The target is a bacterial protein containing a DUF2442 domain. An antibody Fv meets it at a largely helical patch that mixes polar and nonpolar side chains, with neighbouring loops at the edges.

Target sequence: MKWDVINVKSIAPLALQVQFADGTVGKVIFESSHLTGVFEALKNPVTFNQFHIDNVAVAWPGDIDLAPDAMYAQIKSHGEWVLR

Starting Fv: VH: DVQLQESGPSLVKPSQTLSLTCSVTGDSKTDEPWSWIRKFPGNRLEYMGYVNYDGIANYNPSLKSRISITRDTSKNQYYLDLNSVTTEDTATYYCANGDLYYWGQGTLVTVSA VL: DIVLTQSPATLSVTPGNSVSLSCRASQSIDDHLHWYQQKSHESPRLLIKYASKLFSGIPSRFRGRGRGTRFRLSINSVETEDFGMYFCQQAYTLPLTFGGGTKLEIK

Folding the sequences together gives this model.
Amino acid sequence: MKWDVINVKSIAPLALQVQFADGTVGKVIFESSHLTGVFEALKNPVTFNQFHIDNVAVAWPGDIDLAPDAMYAQIKSHGEWVLR
Amino acid sequence: DVQLQESGPSLVKPSQTLSLTCSVTGDSKTDEPWSWIRKFPGNRLEYMGYVNYDGIANYNPSLKSRISITRDTSKNQYYLDLNSVTTEDTATYYCANGDLYYWGQGTLVTVSA
Amino acid sequence: DIVLTQSPATLSVTPGNSVSLSCRASQSIDDHLHWYQQKSHESPRLLIKYASKLFSGIPSRFRGRGRGTRFRLSINSVETEDFGMYFCQQAYTLPLTFGGGTKLEIK
């Protein structure tokens, strides 16, 4: 799918750059004060840096992942996805 | 809950490799990262690095290429190797989980001729 | 690296009185600051995570506050068991770093 994630890297605290199968590149930015629920663990940079591509999605151990189609739509519409 | 215990030699000669093991028991998870920290004489703490669930490590740049942190998931053990030690590496060494919420008891390693 | 500066280096207090310890960060770390206690011959014990969140099992006389570059740990009505070293630690960026510590001692 065009929204399959093929590359991910850390660019700043709580921030990733992602590349999709169609060549789209965008940023995913987490706001620390709003990391709650399943995402609360990501506030710790040791945990955050465990990001990887699982199948075609950005994921972390502990069943934390980001829907690649939702991420793609946000990046296409706004240039980035800011998770609040 | 989780119990961590460091083991290894208490005395190492300069230029040798310092090698320590962290054994983890209790409710540990194989997908957790594990860290090494050391405390120098005079109460200065230094974060040394961690190893991820997949065995990839991240190191404090201050230790450059002297450090190696590895894991054996089947034994639930985590290893620290610090090469080419000097007397300035004399410290109490701790292992801890990735958030640093749970620490081992610490082991003093003295580097002396 | 983010430098954490703790003050004072030593704080003398009579049990029953209250104290406040300071930690300053060399750059903003949001609320990503933890406080630890370490007594002689013990490992560090987490007291406060993320500037103000009391860790499980820690007495409510410990309180943390701050955001950005300035943080404080308060201990209301210090008890004899509270004497020892206190460290702040930033959890904002790698490498993780620690403050130089404040020694809390009996007056």
């Amino acid at each position: 799918m065009k929204w399959d994630v093929i590359n991910v890297k850390s660019i700043a605290p709580l921030a990733l750059q992602v590349q999709f199968a169609d060549g789209t590149v965008g940023k995913v930015i987490f706001e620390s004060s709003h990391l709650t629920g399943v995402f609360e663990a990501l506030k710790n940079p040791v945990t955050f840096n465990q990001f990887h591509i699982d199948n075609v999605a950005v994921a972390w151990p502990g069943d934390i992942d980001l829907a690649p189609d939702a991420m793609y739509a946000q990046i296409k519409s706004h240039g980035e996805w800011v998770l609040r | 809950d989780v119990q961590l215990q460091e083991s290894g030699p208490s005395l190492v000669k300069p230029s040798q490799t310092l090698s320590l093991t962290c054994s983890v028991t209790g409710d540990s998870k194989t997908d957790e990262p594990w860290s090494w920290i050391r405390k120098f004489p005079g109460n200065r703490l230094e974060y040394m690095g961690y190893v991820n669930y997949d065995g990839i490590a991240n190191y404090n740049p201050s230790l450059k290429s002297r450090i190696s942190i590895t894991r054996d998931t089947s034994k639930n053990q985590y290893y620290l190797d610090l090469n080419s030690v000097t007397t300035e590496d004399t410290a109490t060494y701790y292992c801890a989980n990735g958030d640093l919420y749970y620490w081992g008891q610490g082991t003093l390693v003295t580097v002396s001729a | 690296d983010i430098v954490l500066t703790q003050s004072p280096a030593t704080l003398s207090v009579t049990p029953g009185n209250s104290v406040s310890l300071s930690c300053r960060a060399s750059q903003s770390i949001d609320d990503h600051l933890h406080w630890y206690q370490q007594k002689s011959h013990e490992s560090p014990r987490l007291l406060i995570k993320y500037a103000s969140k009391l860790f499980s099992g820690i007495p409510s006389r410990f309180r943390g506050r701050g955001r950005g570059t300035r943080f404080r740990l308060s201990i209301n009505s210090v008890e004899t068991e509270d004497f020892g070293m206190y460290f702040c630690q930033q959890a904002y960026t790698l490498p993780l770093t620690f403050g130089g510590g404040t020694k809390l001692e009996i007056k």

HC and LC mark the antibody's heavy and light chains, each numbered sequentially, and residues without a prefix belong to the target. Every structure and binding effect here comes from a computer model, with nothing measured.

## Round 1: LC L94I

LC L94, in CDR-L3, rests against P45. Does rearranging its branches through LC L94I matter? The prediction is essentially unchanged, and the starting design remains the current lead. Isoleucine reaches both P45 and V46, and HC Y50 picks up a hydrogen bond to N49. Either isomer seems to suit this nonpolar spot.

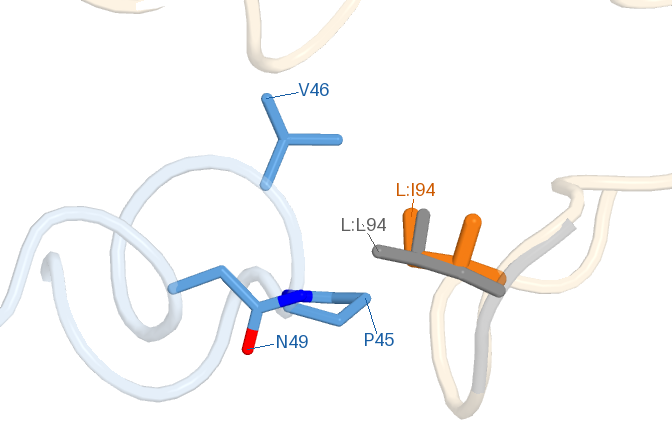
LC L94I near P45, V46 and N49, with the old side chain gray, the new one orange and the target's residues blue. In every panel, a dashed line is a polar contact in that particular model; the text counts only contacts that most of the models share.

## Round 2: HC Y50M

In CDR-H2, HC Y50 lies against V46. Can methionine do the same job in HC Y50M? The result is a large predicted loss. The model cannot place this variant reliably, but a flexible chain is probably a poor replacement for a broad, rigid ring with a hydrogen-bonding hydroxyl.

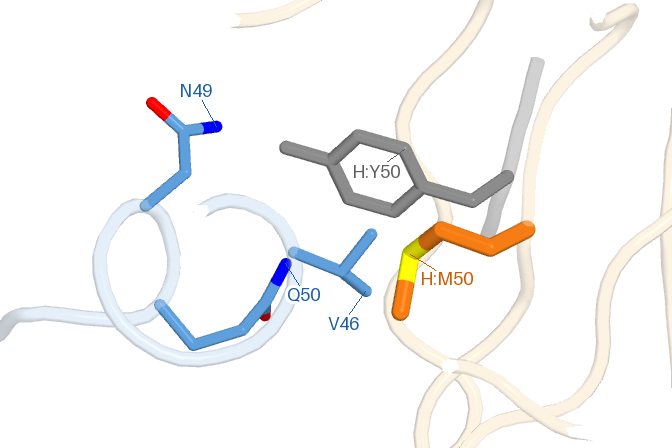
HC Y50M beside V46, N49 and Q50.

## Round 3: LC Y92N

LC Y92 covers P13 from CDR-L3. What happens when LC Y92N makes it small and polar? Predicted binding suffers a large loss, and no dependable complex emerges. Proline associates well with aromatic faces, and asparagine presumably offers too little surface to cover it.

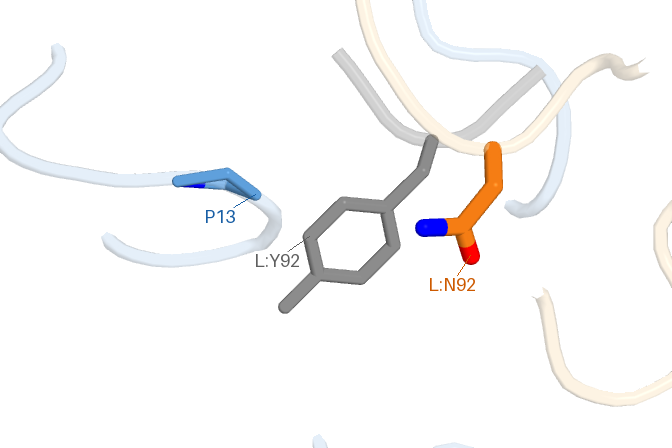
LC Y92N next to P13.

## Round 4: HC Y53M, LC D30H, LC Y50D

HC Y53 hydrogen-bonds to H52, bonds through its backbone to Q50 and leans on P61. LC D30 grazes S32 and S33, while LC Y50 lies along K43 and bonds to the N44 backbone. How do HC Y53M, LC D30H and LC Y50D fare together? They bring a large predicted loss, with the binding arrangement uncertain. Removing two interface rings is a plausible cause, though no single substitution can be blamed.

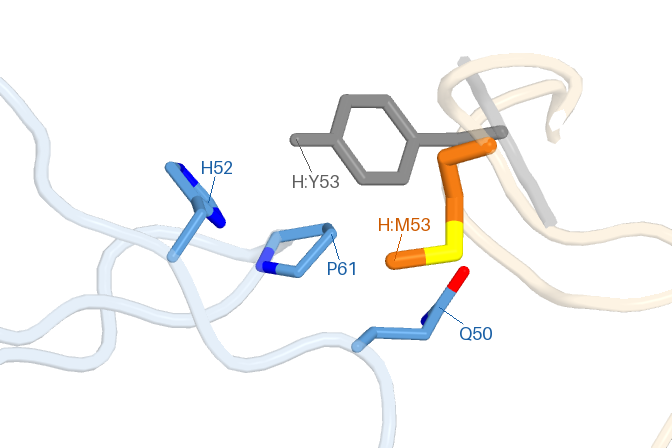
HC Y53M near Q50, H52 and P61, with the variant laid onto the earlier design's pose.

## Round 5: HC Y53K

Can lysine, through HC Y53K alone, replace the ring that meets H52 and P61 and sits beside Q50? The model predicts a large loss and settles on no trustworthy structure. With its present neighbours, the tyrosine apparently provides support that a flexible, charged chain cannot.

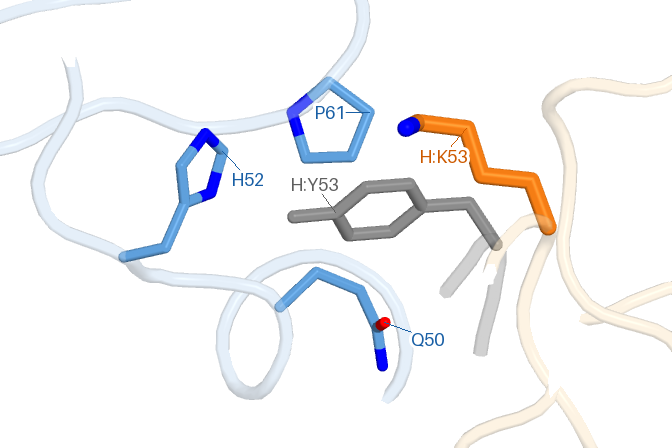
HC Y53K with Q50, H52 and P61.

## Round 6: HC G98D

HC G98, in CDR-H3, makes a backbone hydrogen bond to N44. What does adding a carboxylate with HC G98D do? A large predicted loss follows, without a credible placement on the target. Burying a charge close to the nonpolar V46 could explain it.

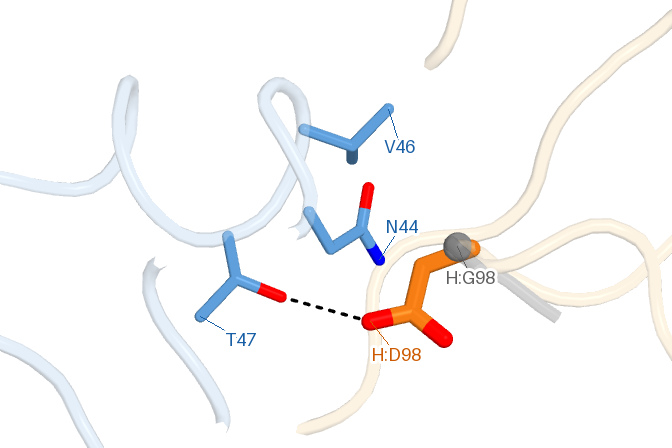
HC G98D near N44, V46 and T47.

## Round 7: HC D99R

The adjacent HC D99 only brushes N44. Does reversing its charge with HC D99R make a difference? Predicted binding stays about level, so the current lead stands. The antibody docks differently, however, with arginine forming a salt bridge to D65 and touching A67 and P68. The tie therefore says little about arginine in the original arrangement.

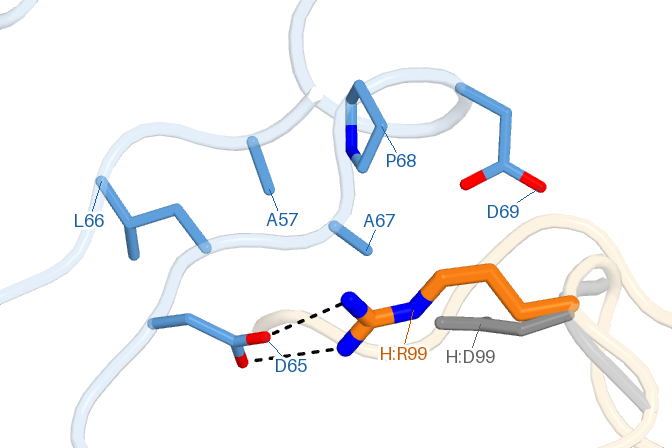
HC D99R near D65, A67 and P68, with the old binder laid onto the new pose.

## Round 8: LC Y50W

In CDR-L2, LC Y50 flanks K43 and hydrogen-bonds to the N44 backbone. How does the bigger ring of LC Y50W compare? It gives a predicted gain and becomes the current lead. Tryptophan lies against both K43 and N44, and its wider face probably repays the missing hydrogen bond. Elsewhere, LC K53 no longer sits close to the like-charged K43, which may help, and HC Y53 gives up its backbone bond to Q50.

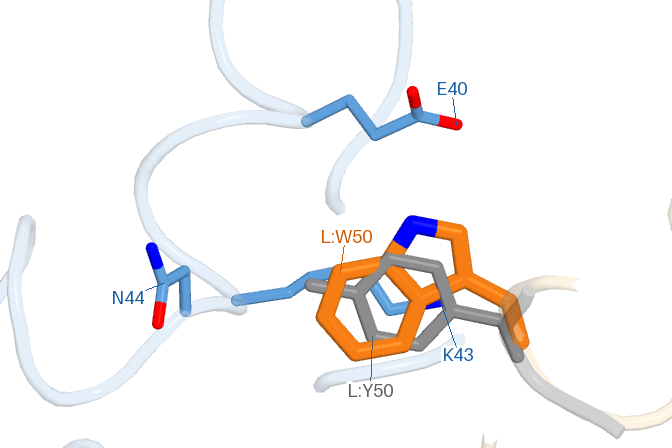
LC Y50W beside E40, K43 and N44.

## Round 9: LC H32Y, LC W50Y, LC A51S

LC H32 contacts and hydrogen-bonds to S32 and K43, LC W50 covers K43 and N44, and LC A51 has no lasting contact. What comes of combining LC H32Y, LC W50Y and LC A51S? The predicted loss is large, and the docking becomes unreliable. Tyrosine at LC 50 allowed a defined complex earlier, so suspicion falls on replacing the well-connected histidine, but that substitution is not isolated.

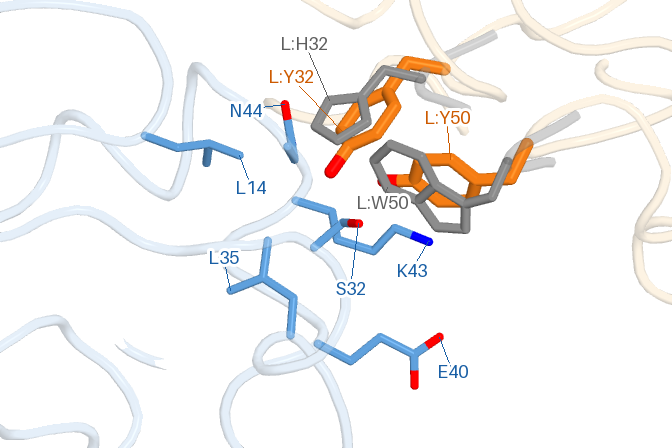
LC H32Y and LC W50Y around S32, E40, K43 and N44.

## Round 10: HC N52W, HC D99H, LC L94V

HC N52 touches Q50, HC D99 skims N44, and LC L94 meets P45. How does the interface respond to HC N52W, HC D99H and LC L94V? It takes a large predicted loss and leaves no firm structure to inspect. Tryptophan might crowd Q50, or valine might fall short of P45, but their effects cannot be separated from the histidine's.

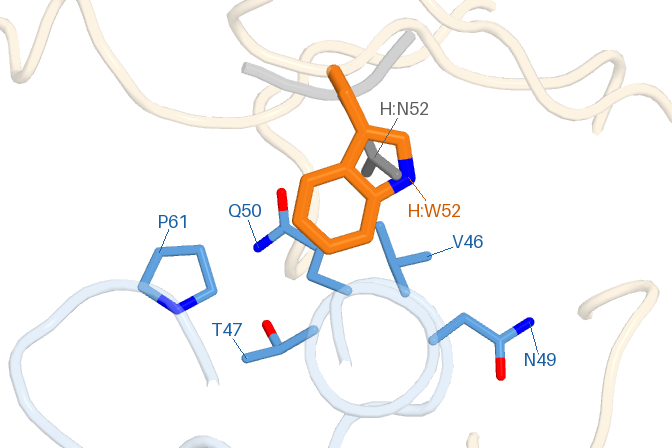
HC N52W near V46, N49 and Q50, with the variant laid onto the earlier design's pose.

## Round 11: LC Y92W

LC Y92 still sits over P13. What does LC Y92W change? The answer is a predicted gain, and this substitution joins LC Y50W in the current lead. The partner is still P13, so the benefit probably comes from covering it more fully. That reading also fits the poor showing of asparagine.

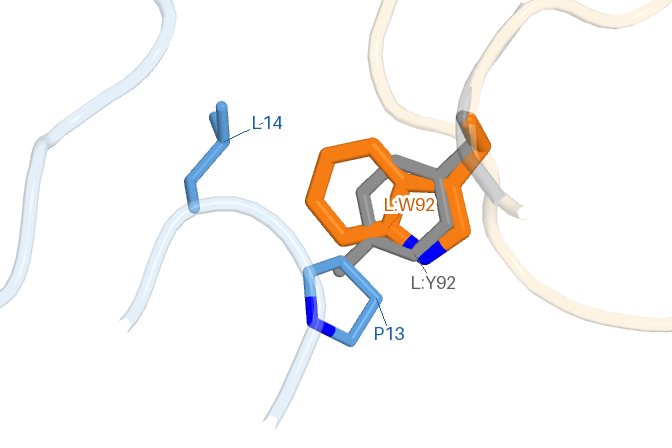
LC Y92W beside P13 and L14.

## Round 12: HC D99Q

HC D99 remains at the fringe of N44. Does the longer, neutral side chain of HC D99Q matter? There is no appreciable predicted change, and aspartate stays. Glutamine makes fuller contact with N44, suggesting that neither this contact nor the negative charge is decisive.

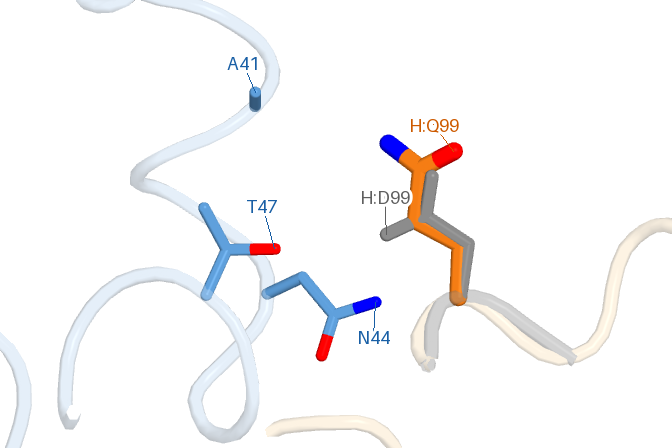
HC D99Q near A41, N44 and T47.

## Round 13: HC P33G

From CDR-H1, HC P33 presses against V46 and Q50. What follows when HC P33G removes its ring? The model returns a large predicted loss. Glycine leaves V46 and scarcely reaches Q50. Although LC L94 now touches N49, the HC G98 bond to N44 disappears, as does a salt bridge the current lead makes between LC K49 and E40. An unfilled space beside V46 is a likely cause.

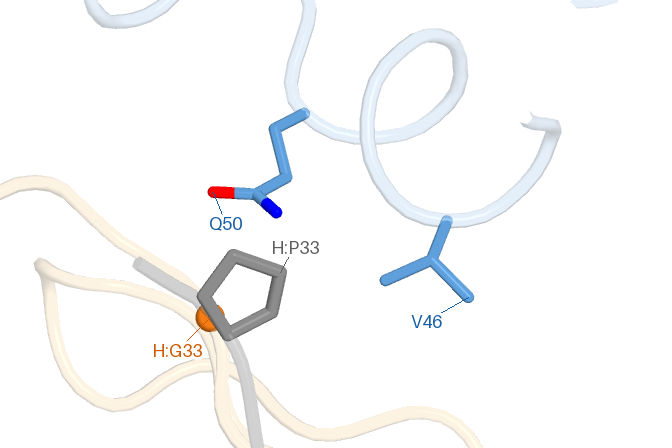
HC P33G next to V46 and Q50.

## Round 14: HC D31Y

HC D31, in the same loop, touches P61. How does an aromatic ring fare there in HC D31Y? Predicted binding holds steady, and the substitution is not kept. Tyrosine reaches G62 as well as P61, so extra coverage at this edge appears to count for little.

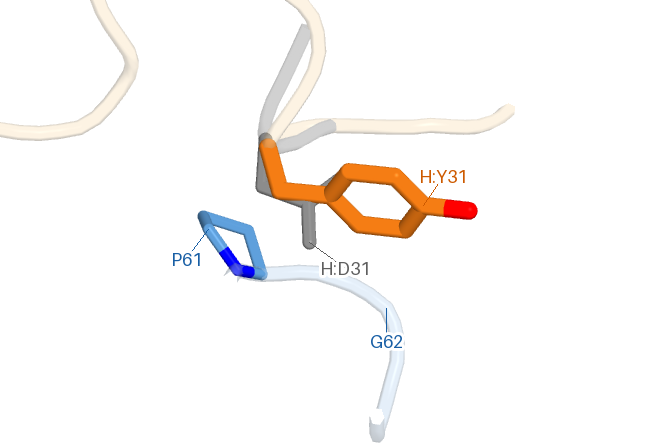
HC D31Y beside P61 and G62.

## Round 15: HC G98L

HC G98 still bonds to N44 through its backbone. What does the nonpolar side chain of HC G98L do? It produces a predicted loss. Leucine meets V46 but drops the N44 bond. LC W92 gains L14 and LC L94 gains N49, while the links from HC D31 to P61, HC Y53 to H52 and LC K49 to E40 go. Its bulk may shift the antibody in this setting.

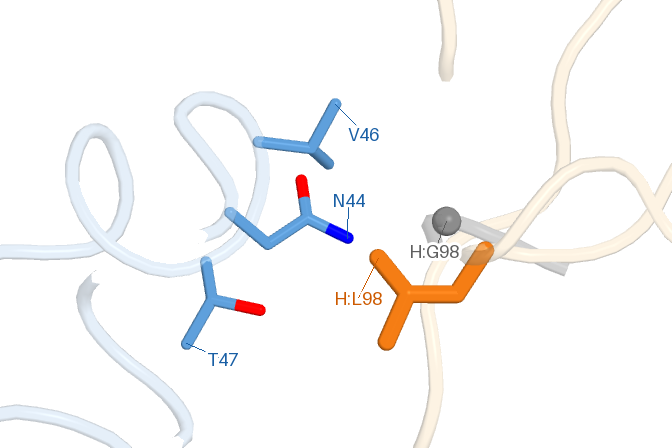
HC G98L near N44, V46 and T47.

## Round 16: HC D99Y

What if HC D99Y puts a ring where aspartate lightly touches N44? The outcome is a predicted loss. Tyrosine lies against A41 and N44, and LC W50 adds a hydrogen bond to E40. These contacts do not explain the decline, a reminder that touching more of the target need not help.

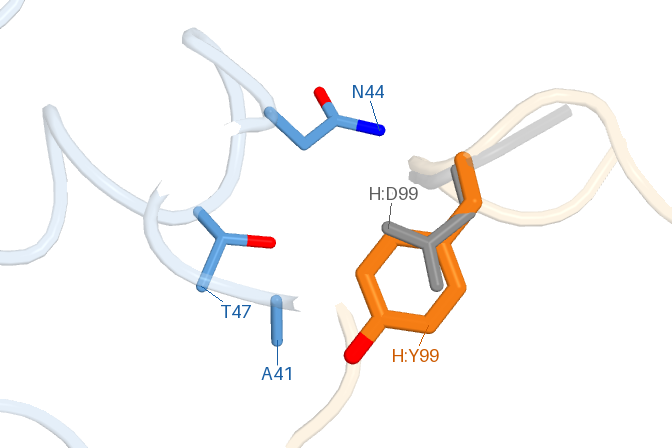
HC D99Y with A41, N44 and T47.

## Round 17: HC D99N, LC W50Y, LC W92Y

In the current lead, HC D99 grazes N44, LC W50 spans E40, K43 and N44, and LC W92 covers P13. Where do HC D99N, LC W50Y and LC W92Y leave the design? They leave it with a predicted loss. Asparagine still only skims N44, and LC Y92 keeps P13, but LC Y50 retains just K43. LC K53 again approaches K43, and HC G98 loses its N44 bond. Undoing both earlier gains is the likeliest explanation, with the asparagine's share unknown.

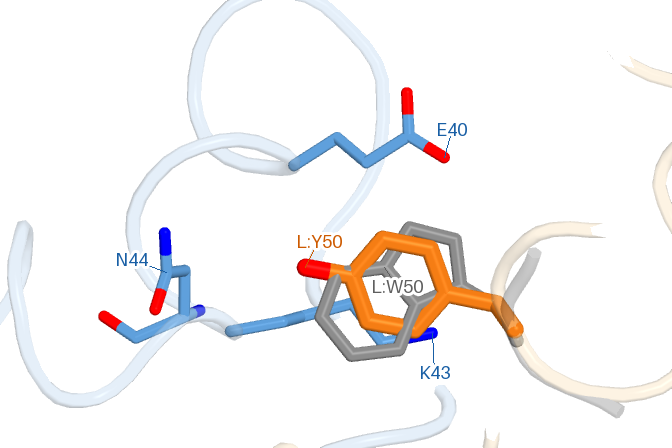
LC W50Y beside E40, K43 and N44.

## Round 18: HC P33M, HC Y53K, HC G98P

HC P33 meets V46 and Q50, HC Y53 touches Q50 and P61 and bonds to H52, and HC G98 bonds to N44. What do HC P33M, HC Y53K and HC G98P do together? They yield a predicted gain, and all are carried forward.

Methionine keeps the V46 and Q50 contacts, proline trades the N44 bond for contact with V46, and lysine has no stable partner. HC Y50 and HC N52 now hydrogen-bond to Q50, and LC W92 extends to L14. HC D31 leaves P61, and the salt bridge from LC K49 to E40 breaks. Closer enclosure of V46 and Q50 may make the tyrosine dispensable, which would explain why HC Y53K is tolerated here after its large predicted loss alone. No single substitution can claim the credit.

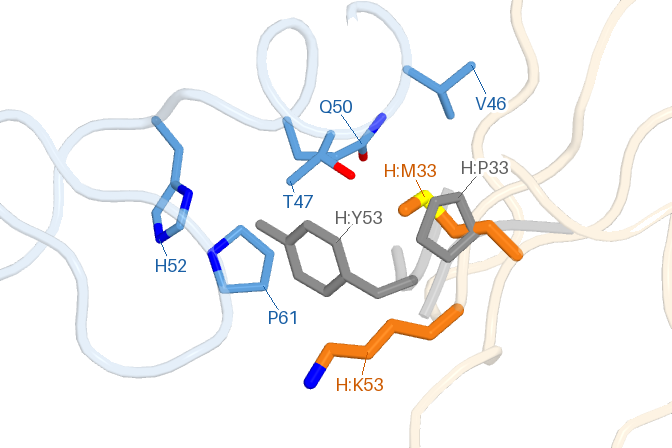
HC P33M and HC Y53K around V46, Q50, H52 and P61.

## What the target asks of a binder

The best design overall carries LC Y50W, LC Y92W, HC P33M, HC Y53K and HC G98P. It shows a large predicted gain over the start, and its interface is modelled with confidence.

Final Fv: VH: DVQLQESGPSLVKPSQTLSLTCSVTGDSKTDEMWSWIRKFPGNRLEYMGYVNKDGIANYNPSLKSRISITRDTSKNQYYLDLNSVTTEDTATYYCANPDLYYWGQGTLVTVSA VL: DIVLTQSPATLSVTPGNSVSLSCRASQSIDDHLHWYQQKSHESPRLLIKWASKLFSGIPSRFRGRGRGTRFRLSINSVETEDFGMYFCQQAWTLPLTFGGGTKLEIK

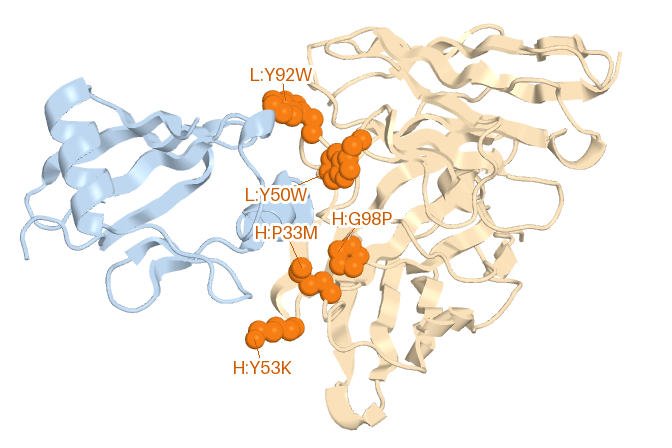
The whole final complex, with the target pale blue, the binder pale orange and the side chains that differ from the start as orange spheres.

On the light chain, the predictions favor broad aromatic faces, with tryptophan at LC 50 against K43 and at LC 92 over P13 and L14. Leucine or isoleucine suits LC 94 beside P45. The final model also keeps a salt bridge from LC D31 to K43 and hydrogen bonds from LC D30 and LC H32 to S32, though none is tested alone.

On the heavy chain, they favor nonpolar cover for V46 with hydrogen-bonding groups around it. HC M33 and HC P98, supported only as a set with HC K53, join the ring of HC Y50 against V46. HC Y50 bonds to N49 and Q50, HC N52 to Q50, and HC D99 to N44. HC 31 is more permissive, and HC 99 accepts glutamine.

The predictions argue against glycine at HC 33, methionine at HC 50, aspartate or leucine at HC 98, tyrosine at HC 99 and a small polar residue at LC 92. They also discourage removing the HC Y53 ring unless the surrounding heavy-chain positions change with it.